Side-chain substitutions in an antibody Fv modelled against a YCII-related protein

The target was a YCII-related domain-containing protein from Cyclobacterium, and the sequence used may represent a single domain of it. The site was a largely helical surface bordered by loops.

Target sequence: MKKYLAIYFGGATDSEKSTPMDENLQKEFMDAWAKWAVNHKDSVVDFGCPLGRAKSVNQYGVGDKENKMIAYSIVHAESHEQAASIFIEHPHLNLHSHNSIEIIKMRHLPEMD

Starting Fv: VH: DVQLQESGPSLVKPSQTLSLTCSVTGDSPIFGRWSWIRKFPGNRLEYMGFVALRIPPQYNPSLKSRISITRDTSKNQYYLDLNSVTTEDTATYYCANLSEGYWGQGTLVTVSA VL: DIVLTQSPATLSVTPGNSVSLSCRASQSIGIFLHWYQQKSHESPRLLIKYASQLLSGIPSRFSGSGSGTDFTLSINSVETEDFGMYFCQQYGGSNYTFGGGTKLEIK

Predicted starting complex, target first:
Amino acid sequence: MKKYLAIYFGGATDSEKSTPMDENLQKEFMDAWAKWAVNHKDSVVDFGCPLGRAKSVNQYGVGDKENKMIAYSIVHAESHEQAASIFIEHPHLNLHSHNSIEIIKMRHLPEMD
Amino acid sequence: DVQLQESGPSLVKPSQTLSLTCSVTGDSPIFGRWSWIRKFPGNRLEYMGFVALRIPPQYNPSLKSRISITRDTSKNQYYLDLNSVTTEDTATYYCANLSEGYWGQGTLVTVSA
Amino acid sequence: DIVLTQSPATLSVTPGNSVSLSCRASQSIGIFLHWYQQKSHESPRLLIKYASQLLSGIPSRFSGSGSGTDFTLSINSVETEDFGMYFCQQYGGSNYTFGGGTKLEIK
């Protein structure tokens, strides 16, 4: 089996955001995410976590960076399509119309002893 | 357990609006996708569309001009409205959550003068 | 739309024998095909997801195979409870489509 990195993207602009989730709705969303994880427990390598704001490092130094990556997970699957199938109808995709999940094959590194 | 039950008229006249209700009981996923599917005489199945909590509904393009799928979260109910019906809309109508495998019993709607 | 063609339309079998049901897609759909069973006066029942993943609670005599355009549902040693309609469904994009069905009946 190969490992795949799933990156969760928030797609809404500020003008496209409809209504902030209240406390009860946030709990229901987290419960839906947890149910998804339990349903796929044999495939999930790392449930992942939410991601905060980023620092950017380049040849000119260190700065703050805003990006749309809001969480990650790592899964095992026999193929890229099977890895993607794990995330079809994930609760994240029903939270906002421009939310997306990108599933990226984690390539094997050369042997490093 | 989650149970789905369709309700509404069994007979609708041509040119009128077909309106159906799906009532959901049990611990249903609030962030799921709730779909309508119909089965024509002769066993042909047609996916009609879905509604979810925080994203716009999505519809089969062939129905887009006359279909509306809506929800009332407080009642845990999902609604199908199909405008300007003809006898070709005679079918058994199902509500479903396809990812969880939940289906209603289906309700036969006949469109006849 | 992606057209799913199921064959044969009707399959007569004696219980205990094995059968294979075919579903062919008009274009490649990868593994994104589901199989349903529908018995008389019942709603559809999901058997297999993503071409080959057998759902929990479905008997192990059911199996699915294929990818791309050609898919097969196999039932090893058919039992009397297996008779009914079988549908394939492509599960991609916003416009899902179903095959026309195969009726599995007692010979």

Binder residues are labelled HC (heavy chain) or LC (light chain) and numbered sequentially along each chain, not by an antibody scheme; unlabelled residues are the target's. All structures and outcomes here were computed, and none was checked by experiment.

In the starting model, the heavy chain covered Met21, Leu25, Glu28, Phe29, Glu89 and the stretch from Asn94 to Ser97, while the light chain lay against Glu81, Gln82, Ser85 and Ile88. Each variant was built on, and compared with, the best design up to that point, called the incumbent.

The first variant placed asparagine at HC Pro29, a CDR-H1 residue with no steady target contact. Our model suggested that this enhanced recognition of the target, and the variant became the incumbent. The asparagine only grazed Ala32, which hardly explains the gain; removing the proline ring may have let the loop settle more comfortably.

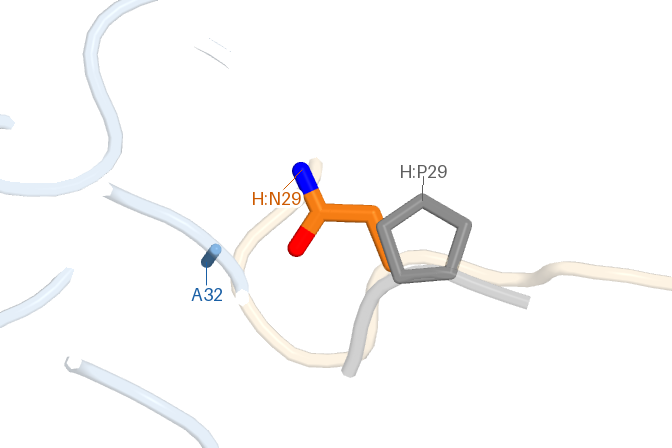
Asparagine in place of HC Pro29 near target Ala32, with the old side chain gray, the new one orange and target residues blue. Throughout, dashed lines are the polar contacts of just the one model drawn; the text counts only contacts that most of the models share.

Tyrosine was tried in place of LC Phe32, which rested against Glu81, Ser85 and Ile88 from CDR-L1. Computationally, this binder bound comparably to the incumbent, which was retained. The ring kept its packing and added a hydrogen bond to the Glu81 backbone, while LC Ile31 lost its own bond to Glu81.

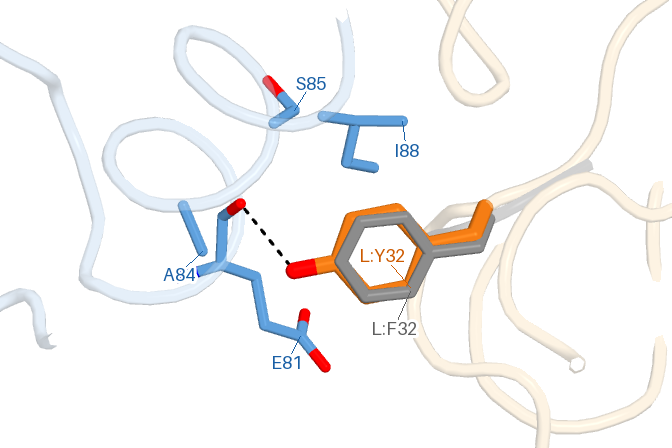
Tyrosine in place of LC Phe32, with target Glu81, Ala84, Ser85 and Ile88.

Phenylalanine in place of HC Ser28 enlarged a CDR-H1 residue that had no consistent partner on the target. The substitution tended to leave predicted binding alone and was not kept. The ring found no partner either, and some heavy-chain packing on Leu25, Ala32 and Asn94 lapsed without evident cost.

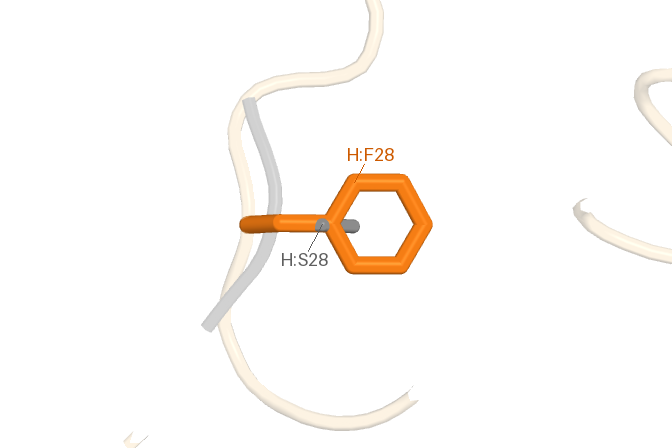
Phenylalanine in place of HC Ser28, with no target residue near enough to draw.

Glycine was put in place of HC Leu53, which by then only brushed Leu25 from CDR-H2. Once this was done, the binder was predicted to grip the target more tightly, and it became the incumbent. The glycine lay lightly against Asn94. HC Asn29 now hydrogen-bonded to the Glu28 backbone and packed on Ala32, while HC Phe31 exchanged Ala32 for Asn94, on which HC Arg33 no longer packed. Shedding an underused side chain may have allowed the neighbouring loops to reseat.

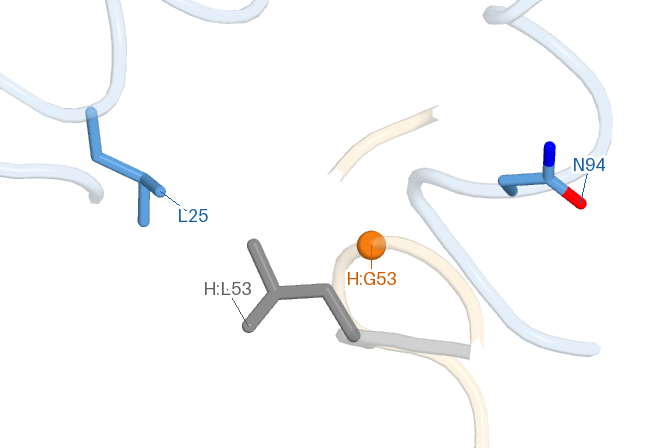
Glycine in place of HC Leu53, with target Leu25 and Asn94.

Another variant had tyrosine in place of HC Glu100, a CDR-H3 residue in marginal contact with Lys35 and Asn39. Its computed binding was on par with that of the incumbent, which stayed. The ring packed on both residues, perhaps only making up for the loss of a negative charge near the lysine.

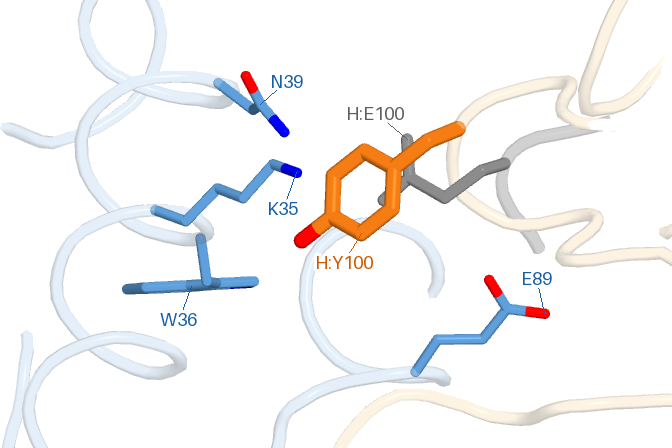
Tyrosine in place of HC Glu100, with target Lys35, Trp36, Asn39 and Glu89.

Arginine was substituted for LC Tyr96, in CDR-L3, which had no stable contact with the target. The predicted binding outlook was neutral, and the tyrosine remained. Although acidic Glu89 was nearby, the arginine formed no lasting interaction, so proximity to an opposite charge was apparently not enough.

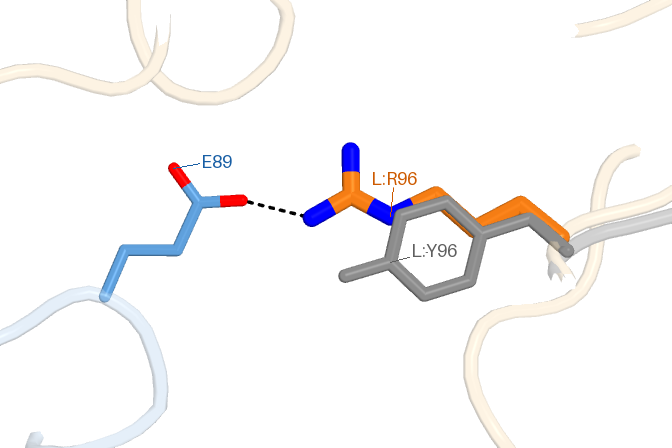
Arginine in place of LC Tyr96, with target Glu89.

Tyrosine in place of LC Phe32 was revisited on the updated incumbent, where the phenylalanine still met Glu81, Ser85 and Ile88. Our model suggested no effect on recognition, and it was set aside. As before, a hydrogen bond to the Glu81 backbone appeared while that from LC Ile31 disappeared.

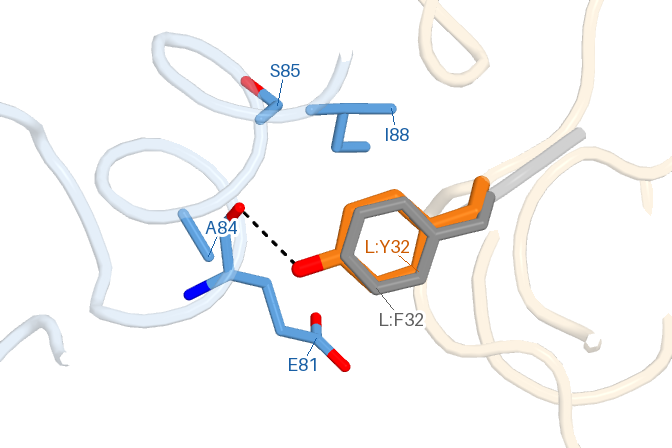
Tyrosine in place of LC Phe32, beside target Glu81, Ala84, Ser85 and Ile88.

Glycine in place of LC Tyr91 removed a CDR-L3 ring that leaned on Ile88. Computationally, the variant bound much as the incumbent did, and it was not adopted. The glycine made no steady contact, implying that the ring's packing had contributed little.

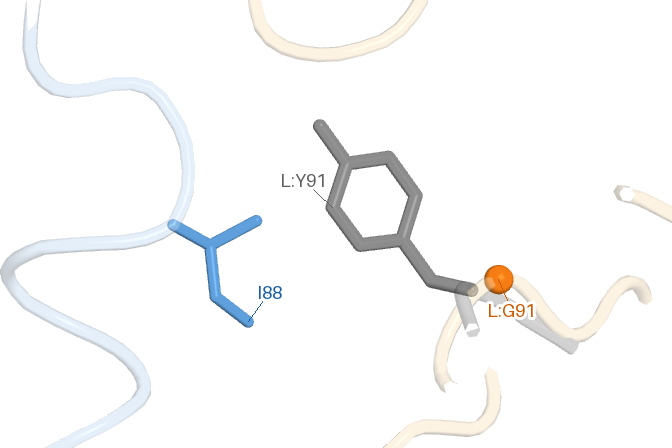
Glycine in place of LC Tyr91, with target Ile88.

Leucine was introduced at LC Gly30, which skimmed Glu81 from CDR-L1. This tended to leave modelled binding where it was, so the glycine stayed. The leucine packed on Glu81, and LC Tyr91 and LC Tyr96 gained hydrogen bonds to Glu89. However, LC Ile31 lost its hydrogen bond to Glu81 and LC Phe32 its packing there, so gains and losses may have cancelled.

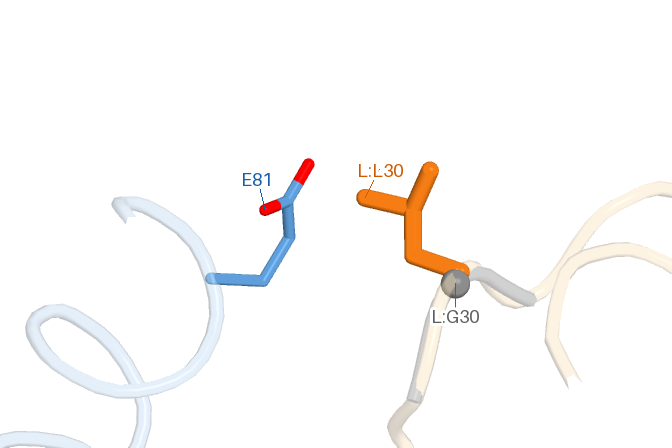
Leucine in place of LC Gly30, with target Glu81.

Tryptophan was placed at HC Arg33, a CDR-H1 residue hydrogen-bonded to Asn94. With this change, the binder was expected to hold the target about as tightly as the incumbent, which was kept. The indole packed on Glu89 and Asn94, and HC Arg54 lost contact with Met21. Broad packing seemingly compensated for the missing hydrogen bond.

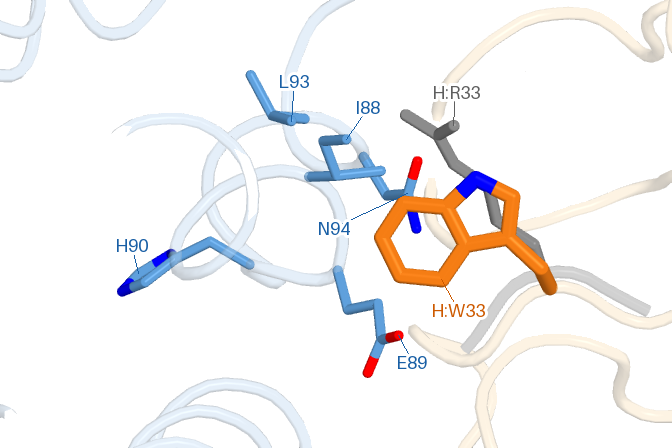
Tryptophan in place of HC Arg33, with target Ile88, Glu89, His90, Leu93 and Asn94.

Leucine was tested in place of HC Phe31, whose ring sat among Leu25, Glu28, Phe29, Asn94 and Leu95 and whose backbone hydrogen-bonded to Asn94. The predicted binding of this variant was far weaker than that of the incumbent, and it was discarded. The leucine kept the backbone bond but packed only on Phe29. HC Arg54 also lost its hydrogen bond to the Thr19 backbone and its packing on Met21 and Leu95. A smaller, branched side chain probably could not fill this largely hydrophobic pocket as the flat ring had, and the adjacent CDR-H2 contacts loosened with it.

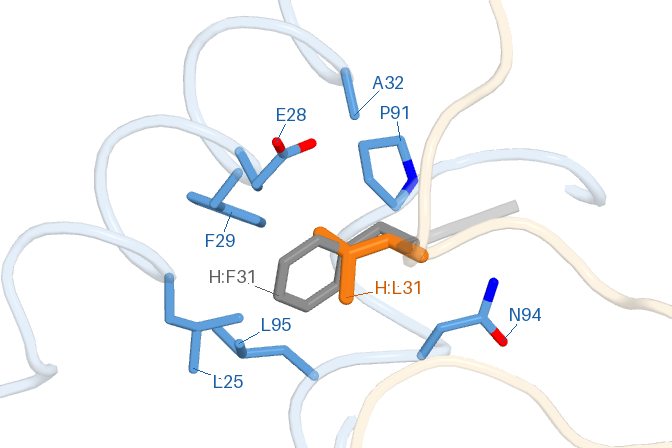
Leucine in place of HC Phe31, with target Leu25, Glu28, Phe29, Ala32, Pro91, Asn94 and Leu95.

Leucine was also tried in place of HC Gly32, which lay in faint contact with Asn94. The computed outlook for binding was positive, and this variant became the incumbent. The leucine itself only grazed Lys35 and Asn94. Elsewhere, HC Glu100 gained a hydrogen bond to Asn39, and LC Tyr91 packed on and hydrogen-bonded to Glu89, while HC Phe31 stopped packing on Asn94. The benefit may have been indirect, with leucine restricting a flexible point in CDR-H1.

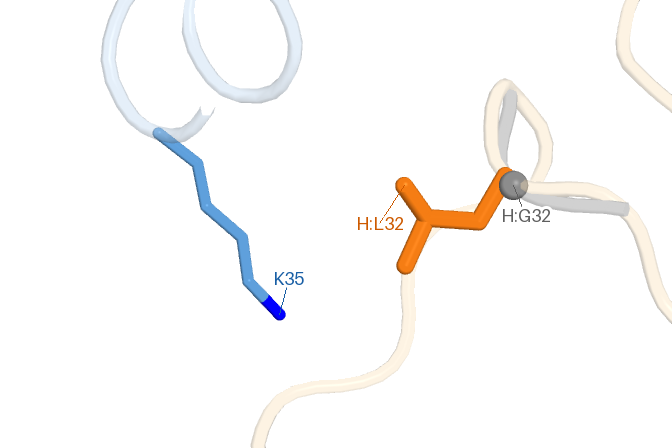
Leucine in place of HC Gly32, with target Lys35.

One variant combined tyrosine in place of HC Glu100, now hydrogen-bonded to Asn39, with threonine in place of LC Ser52, a CDR-L2 residue that did not engage the target. Our model suggested that the pair enhanced recognition, and both were carried forward. The tyrosine packed on Lys35 and Asn39 and hydrogen-bonded to the Trp36 backbone, whereas the threonine made no steady contact. HC Asp27 formed a salt bridge with Lys35, HC Leu32 packed on that lysine, and HC Arg33 regained packing on Asn94, though HC Arg54 left Leu25. Closer enclosure of Lys35 is a plausible explanation, but tyrosine alone had been neutral on an earlier background, and neither substitution can be credited separately.

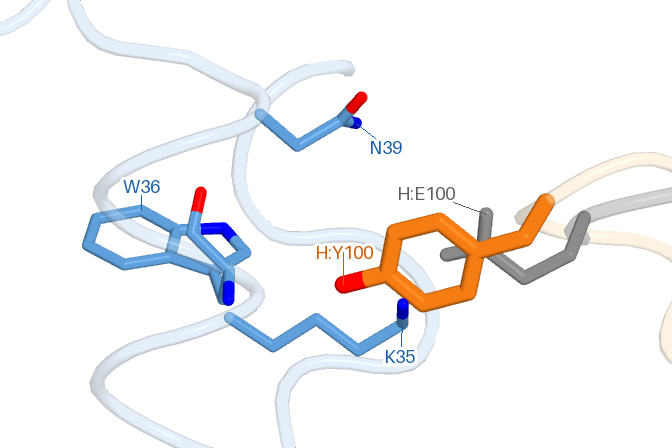
Tyrosine in place of HC Glu100, with target Lys35, Trp36 and Asn39.

Arginine was put in place of LC Tyr91, which now packed on Ile88 and Glu89 and hydrogen-bonded to the latter. Computationally, this binder matched the incumbent and did not replace it. A salt bridge with Glu89 took over from the ring's contacts. Together with the earlier glycine variant, this suggested a permissive position.

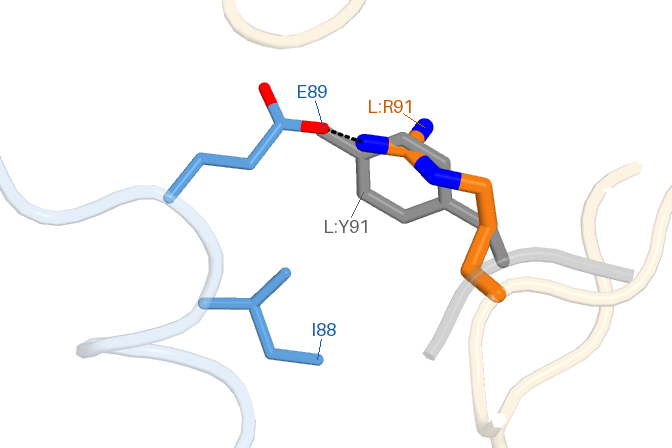
Arginine in place of LC Tyr91, with target Ile88 and Glu89.

Tyrosine in place of LC Phe32, still seated on Glu81, Ser85 and Ile88, was examined on this background too. It tended to leave predicted binding unchanged and was not taken up. This time its hydrogen bond to the Glu81 backbone came at no cost to LC Ile31, so the hydroxyl itself seemed to offer little.

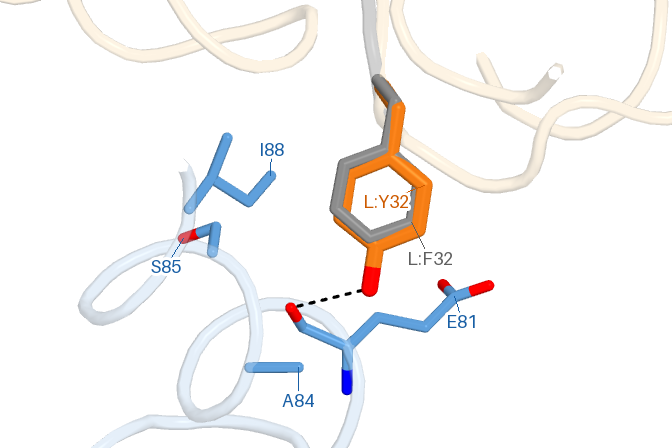
Tyrosine in place of LC Phe32, alongside target Glu81, Ala84, Ser85 and Ile88.

Histidine was substituted for LC Ile31, which packed on Glu81 and Gln82 and bonded to Glu81 through its backbone. The resulting binder was predicted to grip about as firmly as the incumbent, which stood. The histidine scarcely reached Glu81, and LC Tyr50 lost its packing on Ile88. LC Gly30 took over the backbone hydrogen bond, which may have cushioned these losses.

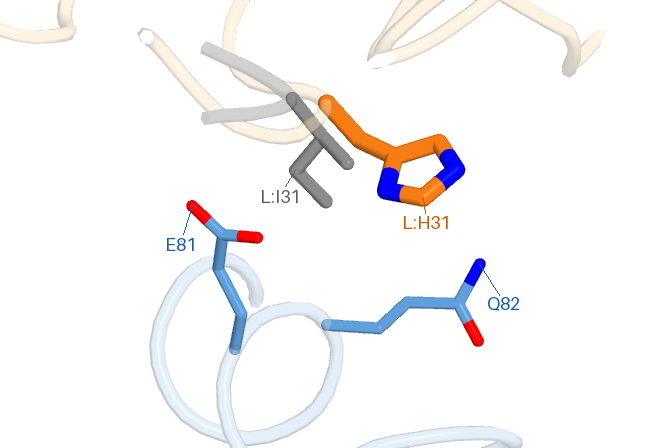
Histidine in place of LC Ile31, with target Glu81 and Gln82.

Threonine was placed at HC Ile30, a CDR-H1 residue that packed on Glu28 and bonded to it through the backbone. Modelled binding was level with that of the incumbent, and isoleucine was retained. The threonine kept the backbone bond and swapped packing for a side-chain hydrogen bond to Glu28, apparently an even trade. HC Ser99 meanwhile went from hydrogen bonding to packing at Glu89.

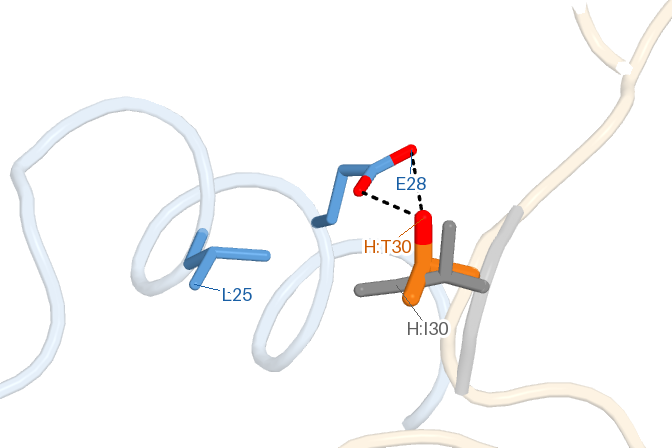
Threonine in place of HC Ile30, with target Leu25 and Glu28.

Serine was tried in place of LC Leu54, a CDR-L2 residue without steady target contact. The predicted outlook for binding was neutral, and the incumbent was unchanged. The serine likewise made no contact, as expected for a position away from the interface.

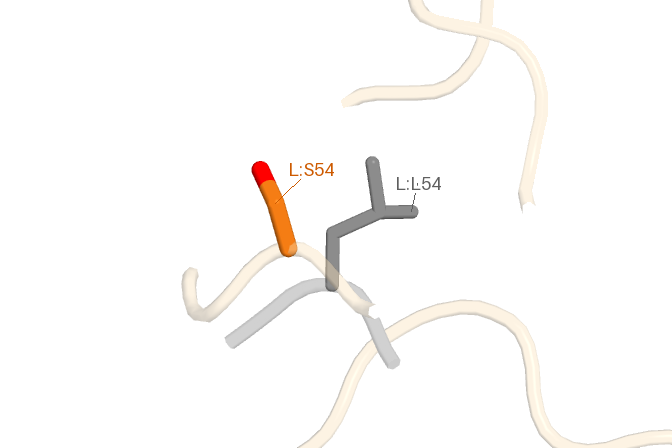
Serine in place of LC Leu54, with no target residue near enough to draw.

The best design overall carried HC Asn29, HC Leu32, HC Gly53, HC Tyr100 and LC Thr52. It was predicted to bind far better than the starting Fv, and its interface was modelled with confidence.

Final Fv: VH: DVQLQESGPSLVKPSQTLSLTCSVTGDSNIFLRWSWIRKFPGNRLEYMGFVAGRIPPQYNPSLKSRISITRDTSKNQYYLDLNSVTTEDTATYYCANLSYGYWGQGTLVTVSA VL: DIVLTQSPATLSVTPGNSVSLSCRASQSIGIFLHWYQQKSHESPRLLIKYATQLLSGIPSRFSGSGSGTDFTLSINSVETEDFGMYFCQQYGGSNYTFGGGTKLEIK

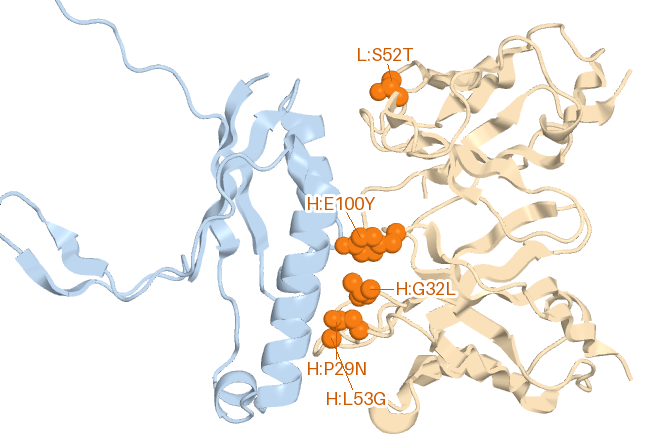
The final complex, with the target pale blue, the binder pale orange and the side chains that differ from the start as orange spheres.

The predictions favored, above all, keeping the aromatic ring of HC Phe31, which ended up against Met21, Glu28, Phe29 and Leu95. Beside it, HC Arg33, HC Arg54 and HC Ile55 held the region around Asn94, although tryptophan served equally at HC position 33. They also favored asparagine over proline at HC position 29, leucine over glycine at HC position 32 and glycine over leucine at HC position 53, probably through loop positioning more than direct contact. At Lys35, the preferred design combined an acidic partner, HC Asp27, with packing from HC Leu32, HC Tyr100 and HC Tyr102; the gain with HC Tyr100 was seen only alongside LC Thr52.

Glu89 was met by hydrogen bonds from HC Ser99, LC Tyr91 and LC Tyr96, and arginine at either tyrosine brought no predicted advantage. The patch from Glu81 to Ile88 accepted either aromatic ring at LC position 32, supported by LC Ile31 and LC Tyr50. The predictions argued chiefly against shrinking HC Phe31 to leucine, and gave little reason to add bulk where the target was out of reach or to pursue isolated hydrogen bonds at the edge of the site.